Our starting design was a nanobody of 119 residues, modelled against a nuclear transport factor 2 family protein from Candidatus Bathyarchaeota.

The target: MLSHMELQKIREAVDIYLLAIKTGDYKFFKRAFYPDAVVIYAGENDLKKKVTPIKVFADRIKERHESGTDSEEIPLEVTTSYVGGVANVRLDFKLKIGEKTLYGTDYLNLVKHDNQWKISQKIYDVTRTE

The starting design: EVQLQESGGGLVQAGGSLRLSCAASGRSFSLLDVGWFRQAPGKEREFVAEISSSGSYIYYADSVKGRFTISRDNAKNTVYLQMNSLKPEDTAVYYCAASDFLVPSEKYWGQGTQVTVSS

A model of the two together, with the target as the first chain:
């Protein structure tokens, strides 16, 4: 299997993740993430809240869209590495939430299963707010 | 920006009740999670309760479960903390704080309101 084919498949998984953020639609969360995937914000100091199940995260994004507030994560730089069935994507982002803009970095860890790449973990930090 | 103002504190006998309010001015309060925190003299500020922007997720510290109830009215830009069965150990300055759920560490803090529970 050619390496640029795998990189394209990994990028397709990331693109579906970006659609999930933009739309708040559960179908894109289910396509982009394993069911037991987690989201971790580096700046969270309460260890009881450090790890967010993907279902809860998806609910929160969906609720934001239902309230009429758009959100969109725009990639500024994307760096991908993989070996075998594991991949890491560094996604430097601009995130627009209504009138607010956040800048930060996602590290997305992906695992290949049945010829599909899905996210097992999203770990992120926010470095600047405008 | 958002600015927060707590009210409803005061002196109350043990076993009594108080209702705190956190009123917001500025924009987008209905988009923010709101929590209550408290700080007793010489202690670290501690989490009390939190309600998500829509009200669909609610969290309590173990020490207040069953006694305190958090709620919100987004039309009035206000979050409430109903405190029942108050104990002397609930004595503290109570702060409300608001944040976007994506960046919970970046909070907008109120000025605080004193709650004193006498025996």
């Amino acid at each position: 299997m050619l390496s640029h084919m795998e990189l394209q498949k990994i990028r397709e998984a990331v693109d579906i993740y970006l659609l999930a953020i933009k739309t708040g639609d559960y179908k894109f969360f289910k396509r982009a993430f394993y069911p037991d995937a987690v989201v971790i914000y580096a700046g969270e100091n309460d260890l009881k809240k450090k790890v967010t199940p993907i279902k809860v995260f998806a609910d929160r994004i969906k609720e934001r869209h239902e309230s009429g507030t758009d959100s969109e994560e725009i990639p500024l730089e994307v760096t991908t590495s993989y070996v075998g069935g594991v991949a890491n994507v560094r996604l430097d982002f601009k995130l627009k939430i209504g009138e607010k803009t956040l800048y930060g970095t996602d590290y997305l860890n992906l695992v290949k299963h049945d010829n599909q790449w899905k996210i097992s973990q999203k770990i992120y930090d926010v470095t600047r707010t405008e | 920006e958002v600015q927060l103002q707590e009210s409803g504190g005061g002196l109350v006998q043990a076993g009594g009740s108080l209702r705190l309010s956190c009123a917001a001015s500025g924009r987008s309060f209905s988009l923010l999670d709101v929590g209550w925190f408290r700080q007793a003299p010489g202690k670290e500020r501690e989490f009390v309760a939190e309600i998500s922007s829509s009200g669909s997720y609610i969290y309590y510290a173990d020490s207040v479960k069953g006694r305190f109830t958090i709620s919100r009215d987004n039309a009035k830009n206000t979050v409430y903390l109903q405190m029942n069965s108050l104990k002397p150990e609930d004595t503290a300055v109570y702060y409300c704080a608001a944040s976007d759920f994506l960046v919970p560490s970046e909070k907008y803090w109120g000025q605080g309101t004193q709650v004193t529970v006498s025996s």

All the structures and effects you will meet came from computation, with nothing measured at the bench. Residues are numbered sequentially along each chain, not by an antibody scheme.

The nanobody's CDR3 lay across the target's helix and strands, with binder F101 against target F57 and I61, and binder V103, P104 and S105 around target Y41. Binder D33 and D100 formed salt bridges with target R60 and R64, respectively. CDR2 lined the same helix, while CDR1 reached target T69 and E99. Each mutant was built on, and compared with, the best design so far, which I call the working design.

## E106Q

We begin in CDR3, where binder E106 formed a hydrogen bond with target T129. Replacing it with glutamine was predicted to be neutral, and the working design stayed as it was. The amide kept the hydrogen bond, which suggests that this contact did not need a negative charge.

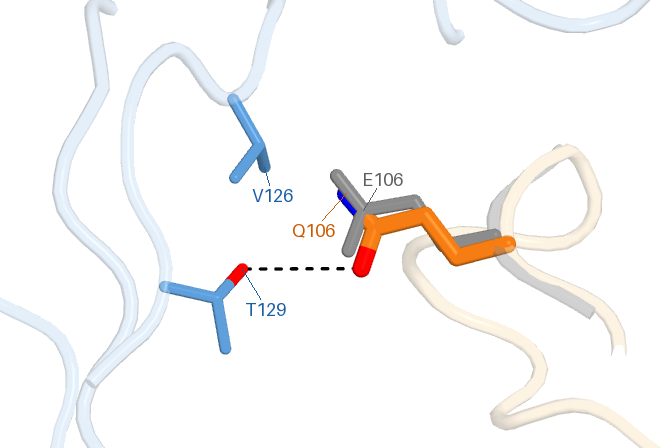
Binder E106Q beside target V126 and T129, with the old side chain in gray, the new one in orange and target residues in blue. Throughout, dashed lines are the polar contacts of just the one model drawn; some don't hold up in repeat predictions, and the text doesn't count them.

## L31I and V103L

This mutant combined L31I, at a CDR1 residue that touched target T69, with V103L, at a CDR3 residue resting on target Y41 and V126. The pair was predicted to impair binding and was dropped. Both new side chains kept those partners, and binder L103 also reached target L102. The contacts do not explain the loss, and we cannot assign it to either replacement.

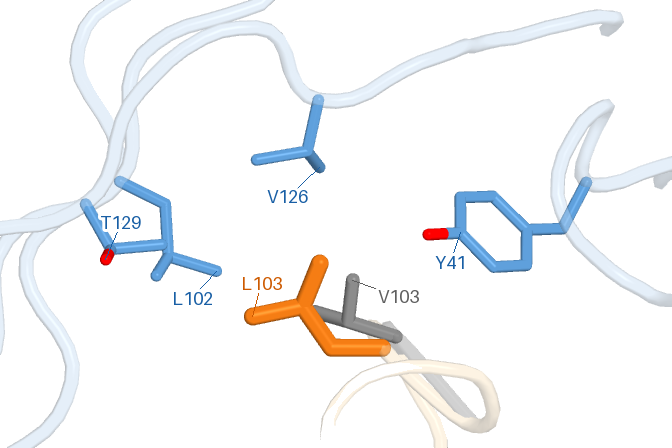
Binder V103L among target Y41, L102, V126 and T129.

## L102I

Binder L102 leaned on target F57, and its backbone made a hydrogen bond to target Y124. What about isoleucine, which only moves the branch point? The predicted effect was positive, and L102I entered the working design.

Isoleucine kept both contacts and added the target's own L102. Elsewhere, the binder's framework met a target loop, F37 touching target D46 and F47 touching target D46 and L47, while binder E50 lost its salt bridge to target K49. The gain may have come from a better hydrophobic fit, the broader interface, or both.

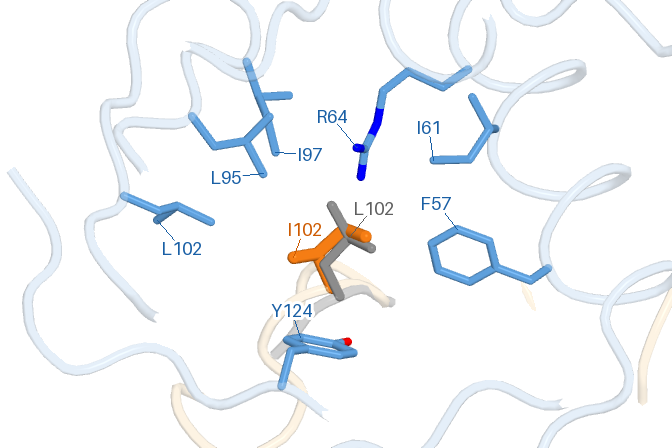
Binder L102I with target F57, I61, R64, L95, I97, L102 and Y124.

## S105F

Further along CDR3, S105 lay against target Y41 and E44, with a hydrogen bond to the tyrosine. Phenylalanine here was predicted to be severely damaging, so serine stayed. The ring settled on target V126 and T129, the hydrogen bond disappeared, and the nanobody shifted. Binder I102 picked up target I61 and I97, but binder F101 lost target I61 and R64. Making room for a rigid ring probably disturbed how the loop sat.

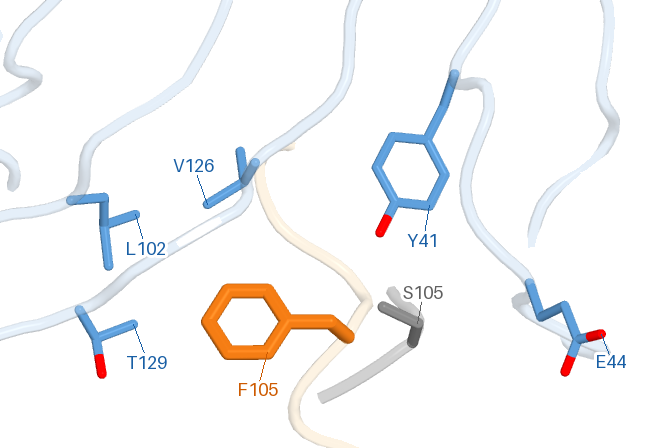
Binder S105F with target Y41, E44, L102, V126 and T129.

## L31R

Back in CDR1, L31 now only grazed target S67 and T69. An arginine in its place was predicted to be deleterious and was not kept. It made a hydrogen bond to target T69, but binder F47 came away from target D46 and L47, and binder S105 from target E44. A bond at the rim apparently did not repay those losses.

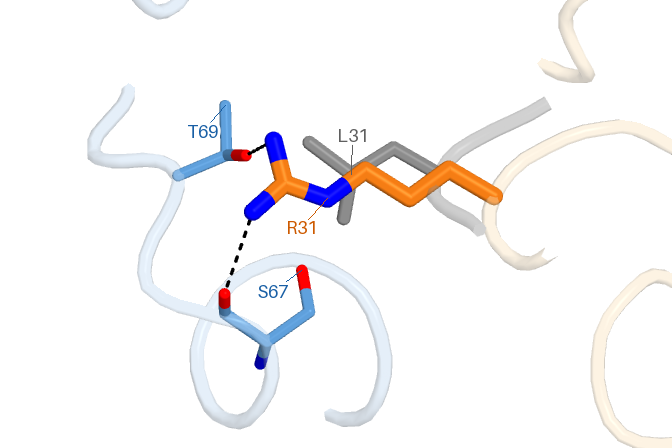
Binder L31R near target S67 and T69.

## K107E

Binder K107, late in CDR3, formed a salt bridge with target D46, and this replacement reversed its charge. K107E was predicted to improve binding, and it joined the working design.

The nanobody shifted, and the glutamate lay against target N45 and D46, with a hydrogen bond to the D46 backbone despite the nearby like charge. Binder S99 gained a hydrogen bond to target N45, binder F37 met target L47, and binder L31 met target R64. In exchange, binder F47 left the target loop and binder F101 lost target I61. The new arrangement seems to have outweighed the salt bridge, so judging by that charge pair alone would have misled us.

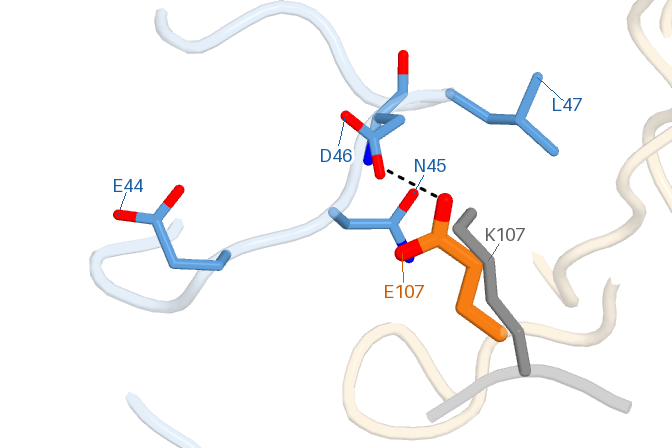
Binder K107E alongside target E44, N45, D46 and L47.

## S52Q

In CDR2, S52 made only glancing contact with target R60. Lengthening it to glutamine had a strongly negative predicted effect, and the mutant was set aside. Glutamine merely brushed target V56 and R60. Although contacts appeared elsewhere, binder S56 lost its hydrogen bond to target E63, binder Y57 lost target R60, and binder I102 lost target I61. The longer side chain may have crowded its neighbours off the helix.

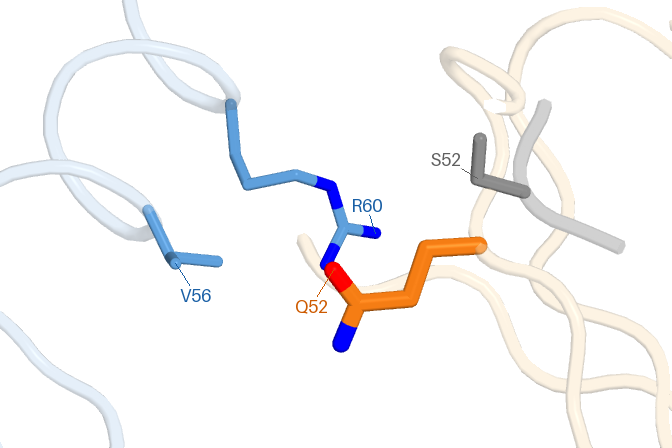
Binder S52Q facing target V56 and R60.

## R27L and L31Y

Two CDR1 replacements came together here, R27L and L31Y. By this stage binder R27 had no lasting partner on the target, while binder L31 rested on target R64. The combination was predicted to be harmful and went no further. Leucine found no stable contact either, and tyrosine still touched target R64, so the contacts offer no explanation, and either change could have been responsible.

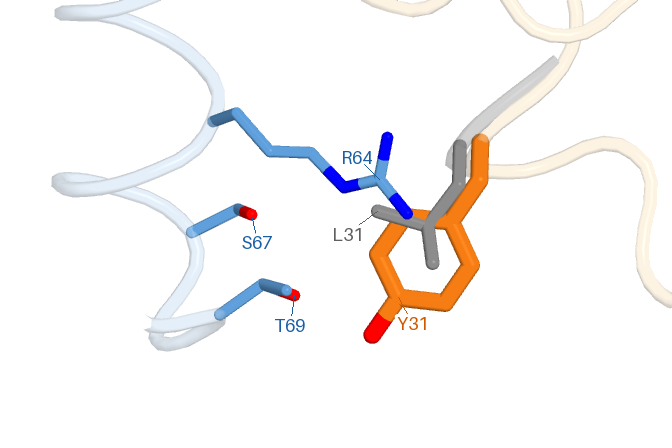
Binder L31Y with target R64, S67 and T69.

## L31V

Suppose that same leucine, lying on target R64, became a smaller valine. This was predicted to be tolerated, with no gain, and the working design kept leucine. Valine still reached target R64, so a shorter aliphatic side chain was apparently enough.

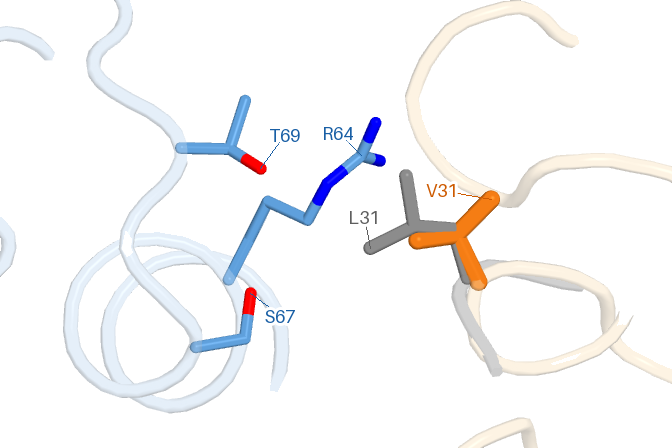
Binder L31V next to target R64, S67 and T69.

## S99R

At the start of CDR3, S99 made a hydrogen bond to target N45 and touched target L47. Arginine there was predicted to impair binding greatly and was rejected. It preserved both contacts but brought a positive charge close to target K50. Other contacts were reshuffled: binder E50 traded target L47 for a salt bridge with K50, and binder Y59 lost target K49. Both bulk and repulsion are plausible causes.

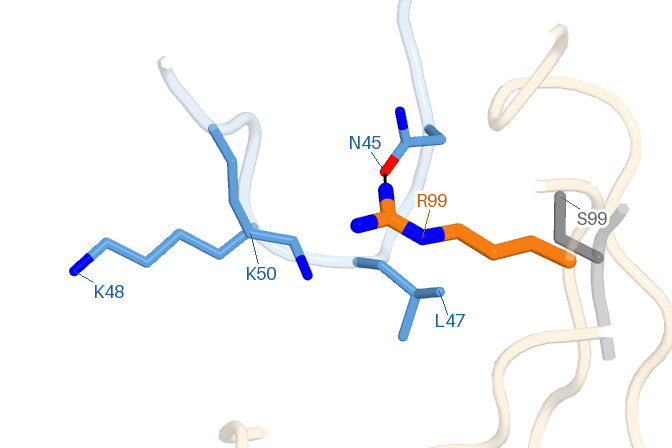
Binder S99R amid target N45, L47, K48 and K50.

## S99H

The same serine, with its contacts to target N45 and L47, was then replaced by histidine. The predicted effect was negative, though less so than with arginine, and serine remained. Histidine touched target L47 but lost the bond to N45, and the backbone of binder F101 lost its hydrogen bond to target K48. Taken together, the two mutants suggest that this spot suited a small polar residue.

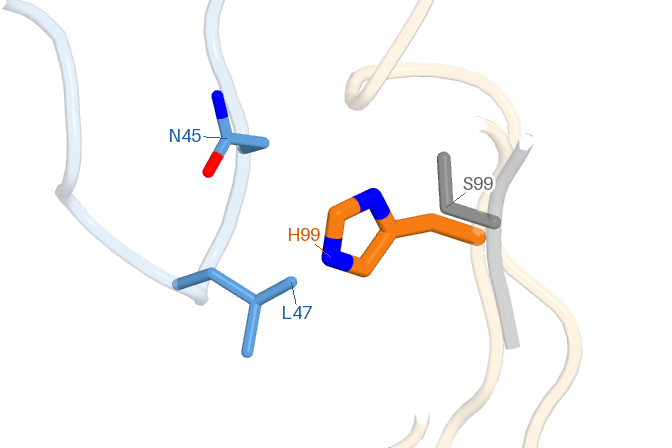
Binder S99H beside target N45 and L47.

## E106D

Binder E106 had by now formed a salt bridge with target K100. Shortening it to aspartate was predicted to be harmless but no help, so glutamate was retained. The salt bridge survived, while binder P104 lost target Y124 and binder S105 lost target V126. Side-chain length seems to have mattered little here.

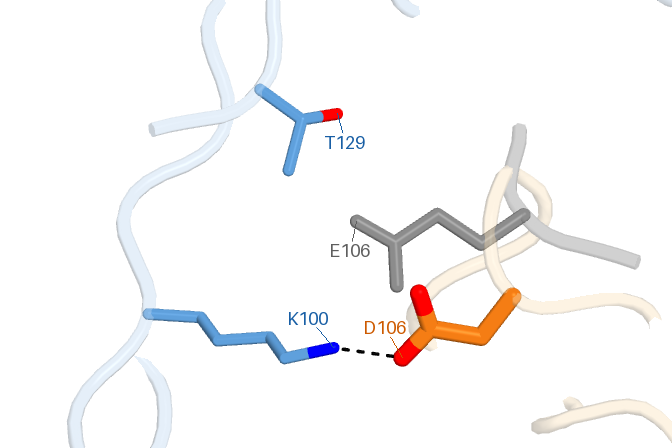
Binder E106D with target K100 and T129.

## P104W

Binder P104 sat among target Y41, K48, Y124 and V126, with a backbone hydrogen bond to target N45. Tryptophan in this position was predicted to be highly deleterious and was discarded. It kept those contacts except Y124, but its neighbours loosened: binder I102, V103 and S105 lost target I61, K100 and V126, respectively. Proline's compact ring and restricted backbone probably held the loop in a shape that fitted.

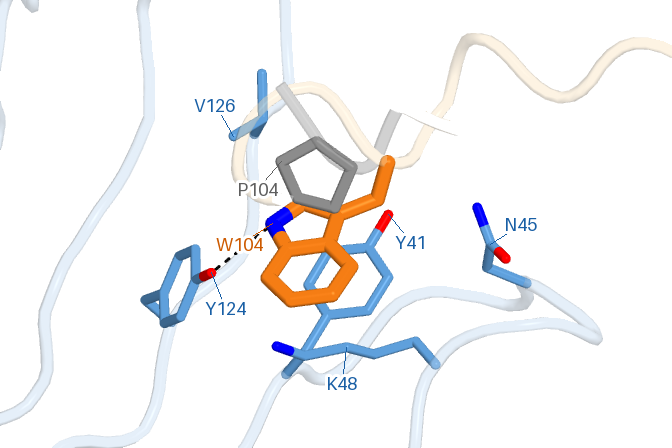
Binder P104W among target Y41, N45, K48, Y124 and V126.

## Y57Q

In CDR2, Y57 lay across target V56, D59 and R60 and formed a hydrogen bond with D59. Changing it to glutamine was predicted to be damaging, and tyrosine stayed. Glutamine only skimmed target V56 and R60 and made no bond to D59. The likely lesson is that this stretch of helix favored a broad ring bearing a hydroxyl.

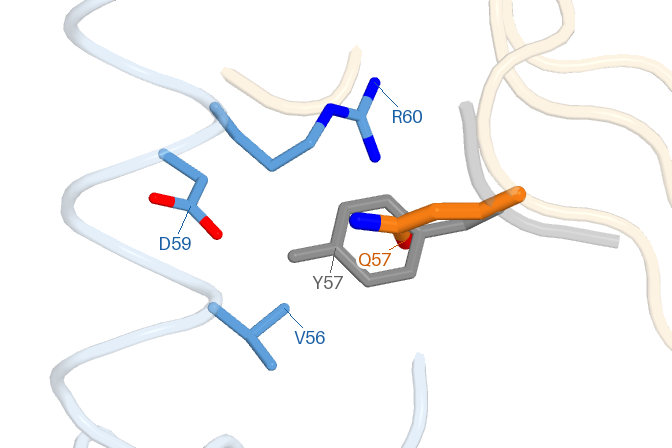
Binder Y57Q opposite target V56, D59 and R60.

## S56K and S105L

This mutant paired S56K in CDR2 with S105L in CDR3. Binder S56 had a hydrogen bond to target E63, while binder S105 touched target V126 and bonded to target T129. Together the replacements were predicted to be advantageous, and both were kept.

Lysine formed a salt bridge with target D59, and leucine lay against target V126 and R128, although binder E106 lost its bridge to target K100 and binder P104 lost target Y124. Charge pairing and nonpolar packing may each have helped, but neither replacement was tested alone. Leucine is smaller and more flexible than the phenylalanine tried earlier, and it also arrived in a different pose.

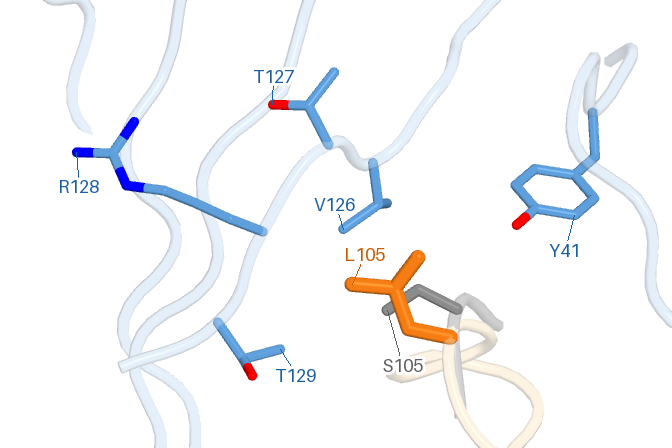
Binder S105L with target Y41, V126, T127, R128 and T129.

## The resulting design

That mutant was the best overall, carrying S56K, L102I, S105L and K107E. It was predicted to bind far better than the starting design, and its interface was modelled with confidence.

Its sequence: EVQLQESGGGLVQAGGSLRLSCAASGRSFSLLDVGWFRQAPGKEREFVAEISSSGKYIYYADSVKGRFTISRDNAKNTVYLQMNSLKPEDTAVYYCAASDFIVPLEEYWGQGTQVTVSS

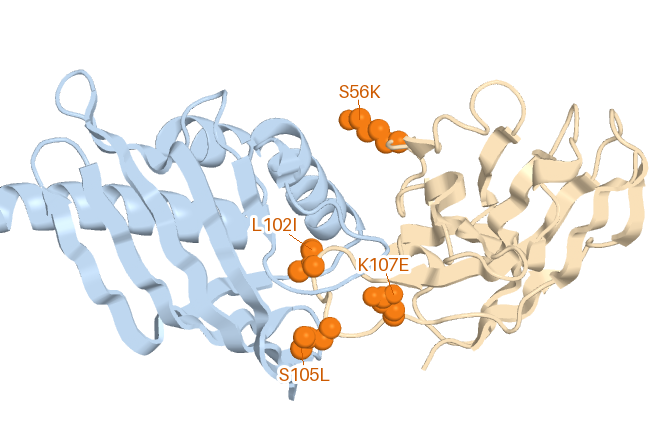
The whole final complex, with the target in pale blue, the binder in pale orange and side chains that differ from the start as orange spheres.

So what did this target want? The predictions favored a hydrophobic CDR3 running from the target's helix to its strands: an aromatic F101 on target F57 and R60, a branched I102 on target I61 and I97, then V103, a compact P104 on target Y41, and an aliphatic L105. Along the helix, they favored complementary charges, with binder D33, D100 and K56 facing target R60, R64 and D59, plus a tyrosine at binder 57. At the target loop from N45 to L47, they favored a small polar S99 and glutamate at 107, supported by binder framework residues F37, R45 and W109.

Binder 106 accepted similar polar residues, and binder 31 accepted valine, though not arginine. Above all, the predictions argued against adding bulk at binder 52, 99 or 104, and against phenylalanine at 105 in the pose where it was tried. Each of those changes came with lost contacts for neighbouring residues.